Researcher: The target is an acyl carrier protein from Nocardiaceae: MATQFTLEDLRRILREGSGDSAGLDGDFAEIEFETLGYESLALLETTSRIKREFGVTLDDDAVVAATTPQQLVDLVNTALLADAQAP

The starting antibody Fv, with heavy (H:) and light (L:) chains each numbered sequentially and target residues left unprefixed, is: VH: EVQLVQSGAEVKKPGASVKVSCKASGYTFTTFLMYWVRQAPGQGLEWIGEIFPNDLDTNFNEKFKSRATLTVDTSTSTAYLELSSLRSEDTAVYYCARAGIHEYWGQGTLVTVSS VL: DIQMTQSPSSLSASVGDRVTITCKASQNIGSMLAWFQQKPGKAPKGLIYSASSLQSGVPSRFSGSGSGTDFTLTISSLQPEDFATYYCQQTFDDPWTFGQGTKVEIK

In silico complex, binder last:
Amino acid sequence: MATQFTLEDLRRILREGSGDSAGLDGDFAEIEFETLGYESLALLETTSRIKREFGVTLDDDAVVAATTPQQLVDLVNTALLADAQAP
Amino acid sequence: EVQLVQSGAEVKKPGASVKVSCKASGYTFTTFLMYWVRQAPGQGLEWIGEIFPNDLDTNFNEKFKSRATLTVDTSTSTAYLELSSLRSEDTAVYYCARAGIHEYWGQGTLVTVSS
Amino acid sequence: DIQMTQSPSSLSASVGDRVTITCKASQNIGSMLAWFQQKPGKAPKGLIYSASSLQSGVPSRFSGSGSGTDFTLTISSLQPEDFATYYCQQTFDDPWTFGQGTKVEIK
């Protein structure tokens, strides 16, 4: 049972909001969003969905600095872990 | 432990306003969005709107947008719903809820609107 | 507005039964669907988020599945504490909307 944000969650959200990319089918954690074909507008849409679906606030500057899927996953999990309850 | 504690029941006349408070504890208030839902007696759930406490961004159900105000006070970790121009069909239990992978709800605030 | 239609509106079942509740969205909502349990006089309690992810502290007998427009909540072995009203909710688009509810009664 997941109590945190995962790469699978991110893959799903990217596909649902911004469309599929062949690079998403494999290990995409360290492939830059730009290389995967996701531009700034798609990433804004993606983070908006993350904030609403997981109920977290994200610092805009930190979001801009997250250039890979793993960096974004880490950012979201840092926000989720600010919850007082352990997973 | 996360808690959302709401203000007590209110009885109002048509045309009045009500302001319901929701005091949060046990988590970092500004990290999670807060939303409001109401439930009329014997009825289902109706979403009113949401607020992101970090930047005060809000989204509303269009049905309520002209009459509802969502605010927060980060110094007291308290969210507020104000609903104006009350009508008898606004009689409901009003809930605050913190969204997220851990979903938490306040105990509810009954607002009764009667002449 | 996105309409959420639950089936059935009510059901009666025995302890130990497998119970299935469905929720249909009027448009594709991806997996942006949550399930809630509400007992009389109490606030709703979250069970499932993102269609299939179990909320913390929720018993493993609860599960969710589906994507797009058709979603299912399953209780694998109904317990006495599970009789309640269950709601689905979409969070895909404003306003967030709930299904009309499914009342589960224990025989």
């Amino acid at each position: 049972m997941a109590t945190q944000f995962t790469l699978e969650d991110l893959r799903r959200i990217l596909r649902e909001g911004s469309g599929d990319s062949a690079g998403l089918d494999g290990d995409f954690a360290e492939i830059e969003f730009e290389t995967l074909g996701y531009e700034s507008l798609a990433l804004l849409e993606t983070t908006s969905r993350i904030k609403r679906e997981f109920g977290v606030t994200l610092d805009d500057d930190a979001v801009v600095a997250a250039t890979t899927p793993q960096q974004l996953v880490d950012l979201v999990n840092t926000a989720l872990l600010a919850d007082a309850q352990a997973p | 432990e996360v808690q959302l504690v709401q203000s007590g029941a209110e009885v109002k006349k048509p045309g009045a306003s009500v302001k319901v408070s929701c005091k949060a504890s046990g988590y970092t208030f500004t990290t999670f969005l807060m939303y409001w839902v109401r439930q009329a007696p014997g009825q289902g759930l109706e979403w009113i709107g949401e607020i992101f406490p970090n930047d005060l961004d809000t989204n509303f159900n269009e049905k309520f947008k002209s009459r509802a105000t969502l605010t927060v006070d980060t110094s007291t970790s308290t969210a507020y719903l104000e609903l104006s121009s009350l009508r008898s069909e606004d009689t409901a239990v009003y809930y605050c809820a913190r969204a997220g992978i851990h979903e938490y709800w306040g105990q509810g605030t009954l607002v009764t609107v009667s002449s | 507005d996105i309409q959420m239609t639950q089936s059935p509106s009510s059901l009666s079942a025995s302890v130990g039964d497998r119970v299935t509740i469905t929720c249909k969205a009027s448009q594709n909502i991806g997996s942006m669907l949550a399930w809630f349990q509400q007992k009389p006089g109490k606030a709703p309690k979250g069970l499932i988020y993102s269609a299939s992810s179990l909320q913390s502290g929720v018993p493993s007998r609860f599960s969710g599945s589906g994507s797009g427009t058709d979603f299912t909540l399953t209780i694998s072995s109904l317990q006495p504490e599970d009789f309640a009203t269950y709601y689905c909710q979409q969070t895909f688009d404003d306003p967030w909307t709930f299904g009309q509810g499914t009342k589960v009664e224990i025989k």

Modeller: Every structure and binding outcome here is computed, not measured.

Researcher: Rank H:A99->R, in CDR-H3, against the starting design.

Modeller: The variant is predicted to bind more strongly and is carried forward. The start has no reliable pose, whereas H:R99 rests against the target's loop residue G55. Glycine leaves the backbone exposed, and arginine's long side chain may cover it where alanine cannot reach.

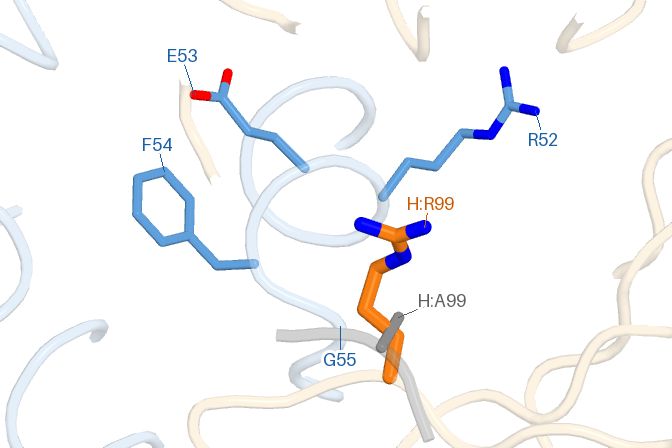
H:A99->R beside target R52 to G55, with the old side chain gray, the new one orange and target residues blue. Only one of the repeated predictions is pictured each time, with dashes for its possible hydrogen bonds; the text counts only contacts that most of the models share.

Researcher: What do H:Y27->R in CDR-H1 and H:H102->E in CDR-H3 do to affinity?

Modeller: They reduce predicted affinity. H:R27 hydrogen-bonds to the backbone of A84, where tyrosine had no stable contact. But H:H102 packed against D83 and bonded to its backbone, and glutamate does neither, perhaps repelled by that acid.

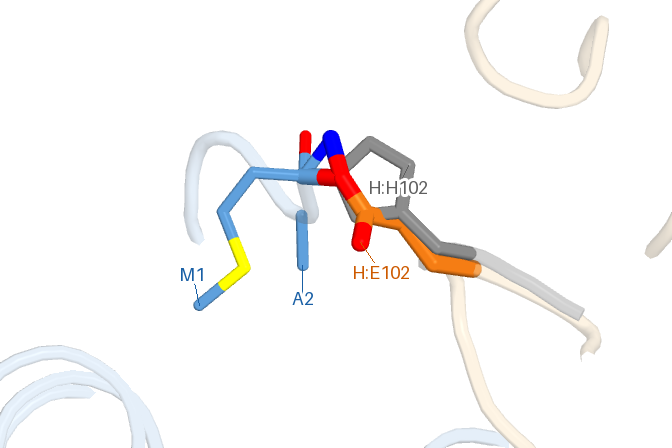
H:H102->E with target M1 and A2, the old binder overlaid on the new pose.

Researcher: Does H:Y27->R alone make the association less stable?

Modeller: Yes, in the prediction. The arginine only grazes P87. H:R99 gains hydrogen bonds to the backbone of R52 and E53, but H:T30 loses its backbone bond to T57, as in the previous variant. That loss may outweigh the gains.

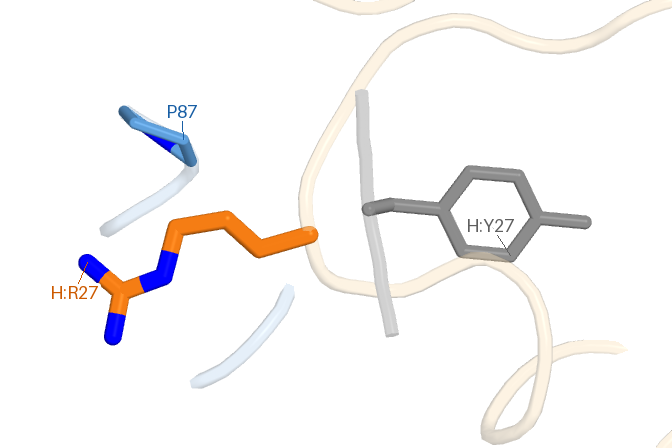
H:Y27->R near target P87.

Researcher: With H:Y27->R and H:H102->E, plus H:F52->W in CDR-H2 and L:G30->L in CDR-L1, would the binder hold on more firmly?

Modeller: Yes, it is predicted to, and all four are kept. The pose shifts. H:F52 lay against K51 and T57, while the larger tryptophan spans G55, V56 and T57. L:L30 packs against E16, which glycine only brushed. H:R27 meets A86, H:E102 bonds to T3, and H:T28 to D83. Since the first two substitutions fared worse on their own, the gain probably involves one or both of the others.

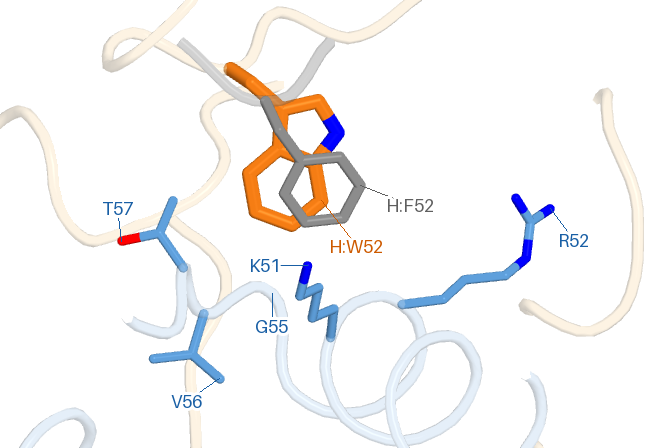
H:F52->W with target K51, R52 and G55 to T57.

Researcher: Briefly: H:F32->A in CDR-H1, with H:R99->T, H:I101->Q and H:Y104->K in CDR-H3, and binding?

Modeller: Predicted binding is greatly impaired, with no dependable pose. H:F32 had packed against V56 and L80, H:I101 against T3, Q4, F54 and L80, and H:R99 against G55; H:Y104 had no lasting contact. Smaller or more polar residues probably cover this largely hydrophobic patch poorly, though no single substitution can be blamed.

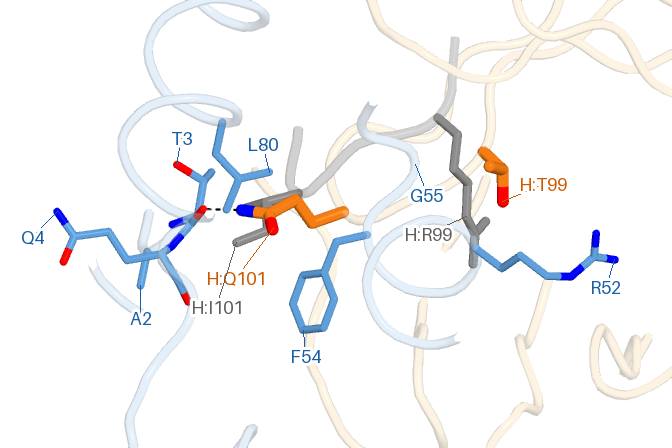
H:I101->Q and H:R99->T with target T3, Q4, F54, G55 and L80.

Researcher: Which binds more strongly, the best design so far or a variant with L:L30->R and, in CDR-L2, L:S50->T?

Modeller: The best design so far is predicted to. L:R30 keeps leucine's contact with E16 and bonds to its backbone, but brings a positive charge close to R49. L:S50 hydrogen-bonded to E53, while threonine only skims E53 and F54. Either the repulsion or the lost bond could be responsible.

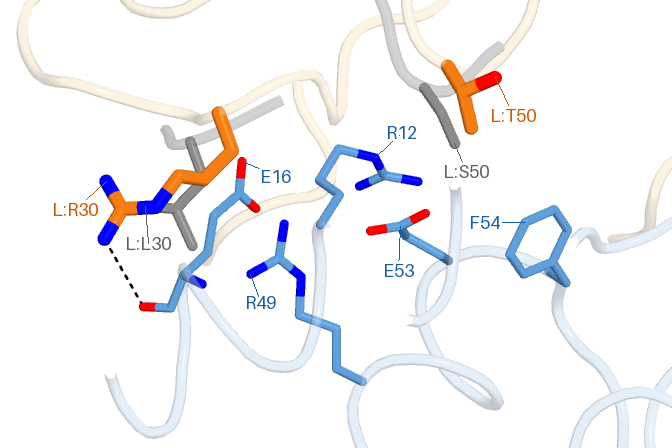
L:L30->R and L:S50->T with target R12, E16, R49, E53 and F54.

Researcher: How do H:L33->F, in CDR-H1, and H:Y104->F affect affinity?

Modeller: They lower it in the model. H:L33 packed against G55 and shared a backbone-to-backbone hydrogen bond with it. Phenylalanine touches G55 and R52 but loses that bond, and H:T28 lets go of A82 and D83. Position H:104 stays out of steady contact, so I suspect the ring at H:33 disturbs the backbone pairing.

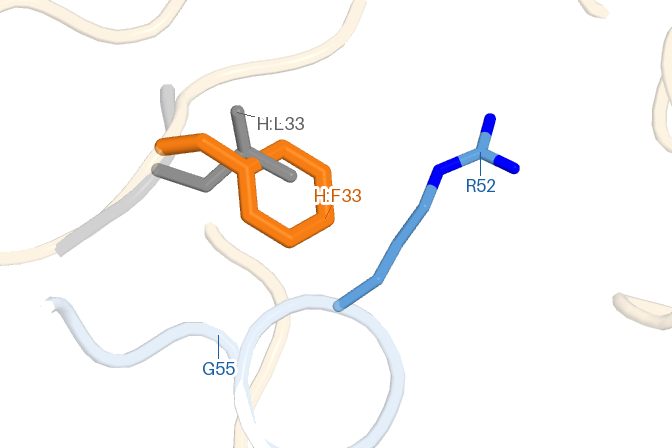
H:L33->F beside target R52 and G55.

Researcher: Do H:R27->V and H:T30->D, both in CDR-H1, destabilize the complex?

Modeller: Yes, it is predicted to be less stable. Valine packs against D83 instead of A86, and H:V2 loses its contact there. Aspartate, like threonine, hardly reaches T57. Removing a positive charge and adding a negative one may suit this acidic target poorly.

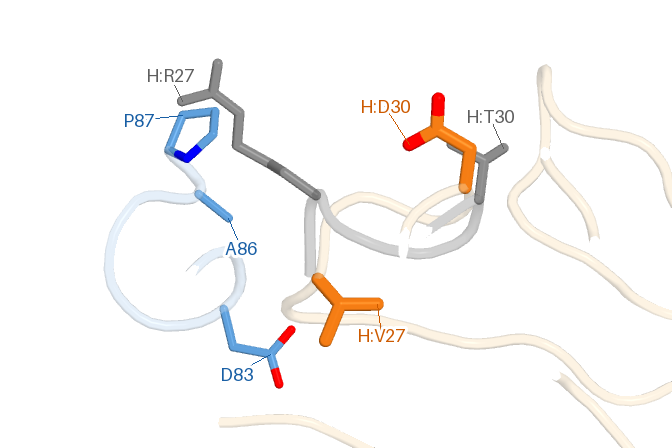
H:R27->V and H:T30->D with target D83, A86 and P87.

Researcher: Would L:D94->Q, in CDR-L3, give a firmer hold?

Modeller: No, the predicted hold is about the same, so aspartate stays. Its salt bridge with R52 disappears and glutamine finds no regular partner, while H:R99 gains contact with F54 and H:E102 loses its bond to T3. The bridge seems dispensable, perhaps because water competes for those charges.

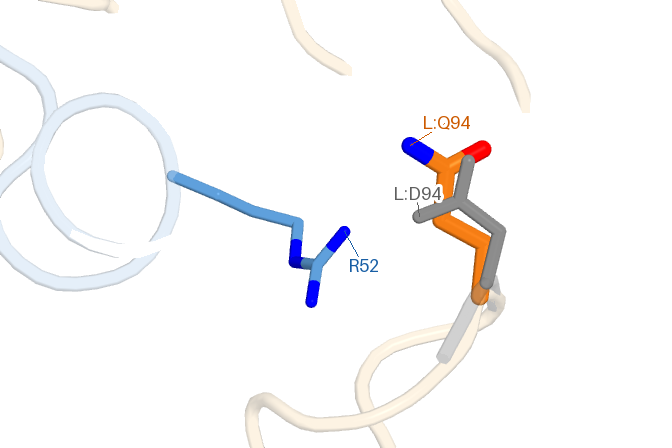
L:D94->Q near target R52.

Researcher: In short, H:W52->F and binding?

Modeller: It impairs predicted binding. Phenylalanine sits against K51 and R52 instead of covering G55 to T57, and H:G100 loses its backbone bond with F54. This single reversion supports tryptophan, whose broader ring probably seats the binder better along the loop.

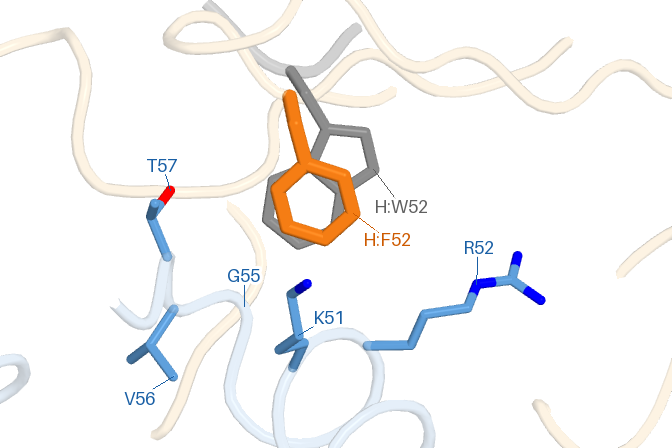
H:W52->F with target K51, R52 and G55 to T57.

Researcher: How does H:L33->Q with L:S56->D, by CDR-L2's end, rank against the best design so far?

Modeller: The variant is predicted to be far weaker, and has no convincing pose. Leucine had both packed against and bonded with G55, while serine only brushed M1 and T3. A polar side chain in leucine's place is the likelier problem, but the added charge may matter too.

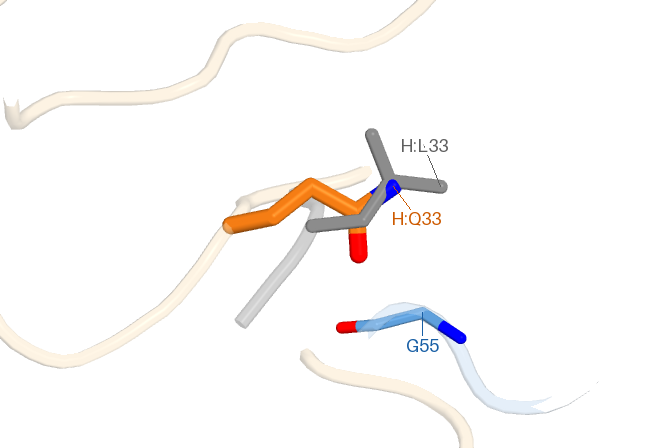
H:L33->Q beside target G55, the variant overlaid on the earlier pose.

Researcher: What does L:M32->Q, in CDR-L1, do to affinity?

Modeller: It leaves predicted affinity about the same, and methionine stays. Methionine lay against R49 and E53 on the target's helix. Glutamine gives up E53 but hydrogen-bonds to R49, while H:G100 loses its bond with F54. This charged surface seems to accept either flexible side chain.

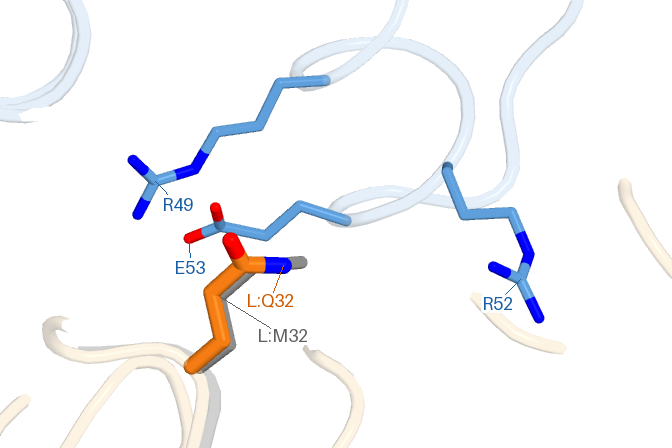
L:M32->Q with target R49, R52 and E53.

Researcher: Is the association less stable with H:T31->D in CDR-H1, H:R99->E, L:M32->L and L:S56->N?

Modeller: Yes, it is predicted to be much less stable, with no trustworthy pose. Previously H:T31 bonded to T57 through its backbone, H:R99 covered G55, L:M32 met R49 and E53, and L:S56 grazed M1 and T3. Two new acids, one replacing arginine, may be unwelcome near E53, but the four effects cannot be separated.

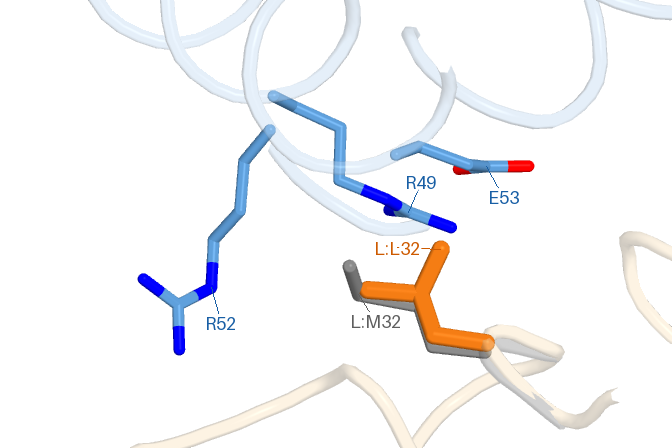
L:M32->L with target R49, R52 and E53, the variant overlaid on the earlier pose.

Researcher: Would the binder grip more firmly with H:W52->F and H:R99->A?

Modeller: No, far less firmly in the prediction. Both original residues here touched G55, and after the substitutions no pose is reliable. H:W52->F alone cost less and kept a pose, so the further drop points to H:R99.

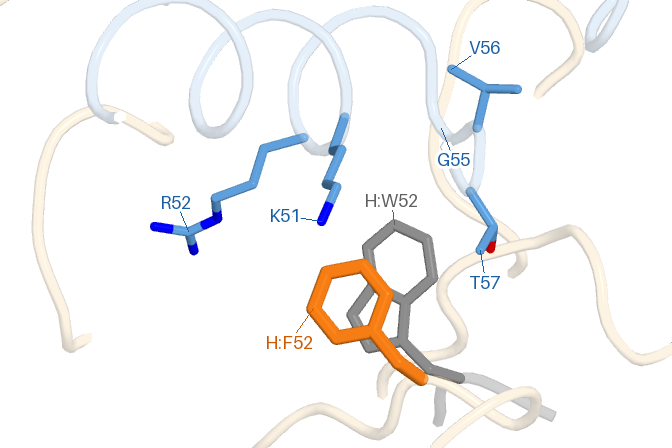
H:W52->F with target K51, R52 and G55 to T57.

Researcher: Briefly, how do H:L33->H and L:L30->V affect binding?

Modeller: They greatly impair predicted binding. Valine still packs against E16, but histidine scarcely touches G55 and loses leucine's backbone bond. H:V2 and H:T28 also leave D83. Every replacement of H:L33 has fared worse, which suggests its aliphatic shape matters, although each came with another substitution.

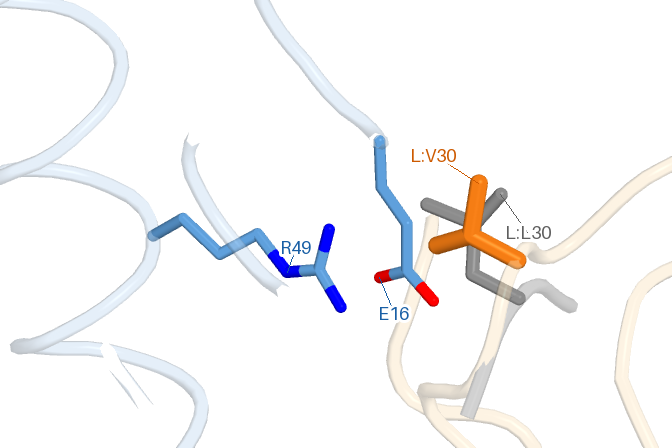
L:L30->V with target E16 and R49.

Researcher: Rank L:Q55->E in CDR-L2 and L:T91->S in CDR-L3 against the best design so far.

Modeller: The variant is predicted to be stronger, and both are carried forward. Before and after, L:55 only grazes T3 and L:91 only grazes R52. Elsewhere, H:R27 gains a backbone bond to D83, H:E102 loses its bond to T3, and L:S31 trades a bond to R12 for packing. These contacts do not clearly explain the gain.

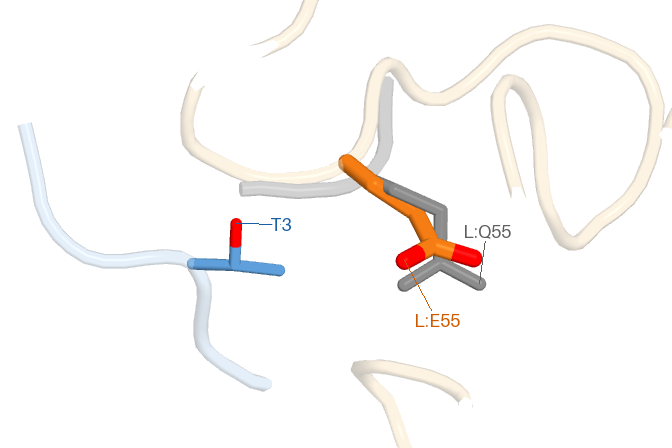
L:Q55->E near target T3.

Researcher: What happens to affinity with H:T28->N, H:F32->T, H:R99->W and L:S91->D?

Modeller: Predicted affinity falls sharply, and the pose changes. L:D91 forms a salt bridge with R52, and H:W99 packs against K51 and R52 rather than G55. But H:N28 loses threonine's hold on A82 and D83, and H:T32 loses phenylalanine's on V56 and L80. The new contacts apparently cannot replace those.

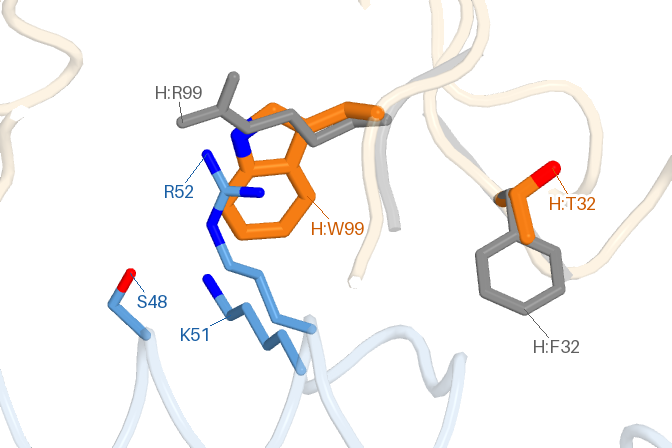
H:R99->W and H:F32->T with target S48, K51 and R52, the old binder overlaid on the new pose.

Researcher: Which design is best overall?

Modeller: The one carrying H:Y27->R, H:F52->W, H:A99->R, H:H102->E, L:G30->L, L:Q55->E and L:T91->S. It is predicted to bind far better than the start, with moderate confidence in its interface: VH: EVQLVQSGAEVKKPGASVKVSCKASGRTFTTFLMYWVRQAPGQGLEWIGEIWPNDLDTNFNEKFKSRATLTVDTSTSTAYLELSSLRSEDTAVYYCARRGIEEYWGQGTLVTVSS VL: DIQMTQSPSSLSASVGDRVTITCKASQNILSMLAWFQQKPGKAPKGLIYSASSLESGVPSRFSGSGSGTDFTLTISSLQPEDFATYYCQQSFDDPWTFGQGTKVEIK

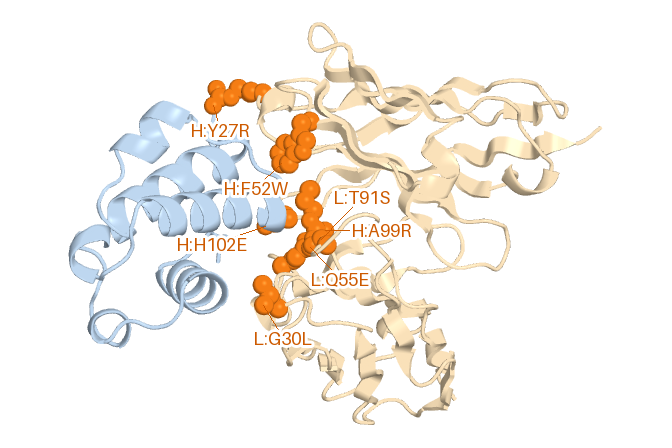
The final complex, target pale blue and binder pale orange, with side chains that differ from the start as orange spheres.

Researcher: What does this target want from a binder?

Modeller: The predictions favor close coverage of F54 to T57. There, H:G100, H:L33 and H:T31 pair with the target's backbone, and a broad tryptophan at H:52 and a long arginine at H:99 lie against the loop. Those two side chains have the clearest support. Hydrophobic H:F32 and H:I101 cover V56, F54 and L80, though they were only changed in groups.

Around this core, H:T28 hydrogen-bonds to D83, H:R98 forms a salt bridge with it, and the small hydroxyl side chain of L:S50 bonds to E53. L:32 tolerates methionine or glutamine, and the acid at L:94 appears optional.

The predictions argue against shrinking H:52 or H:99. More tentatively, they disfavor rings or polar groups at H:33, small or polar residues at H:32 and H:101, new acids at H:30, H:31 or H:99, and a positive charge beside R49.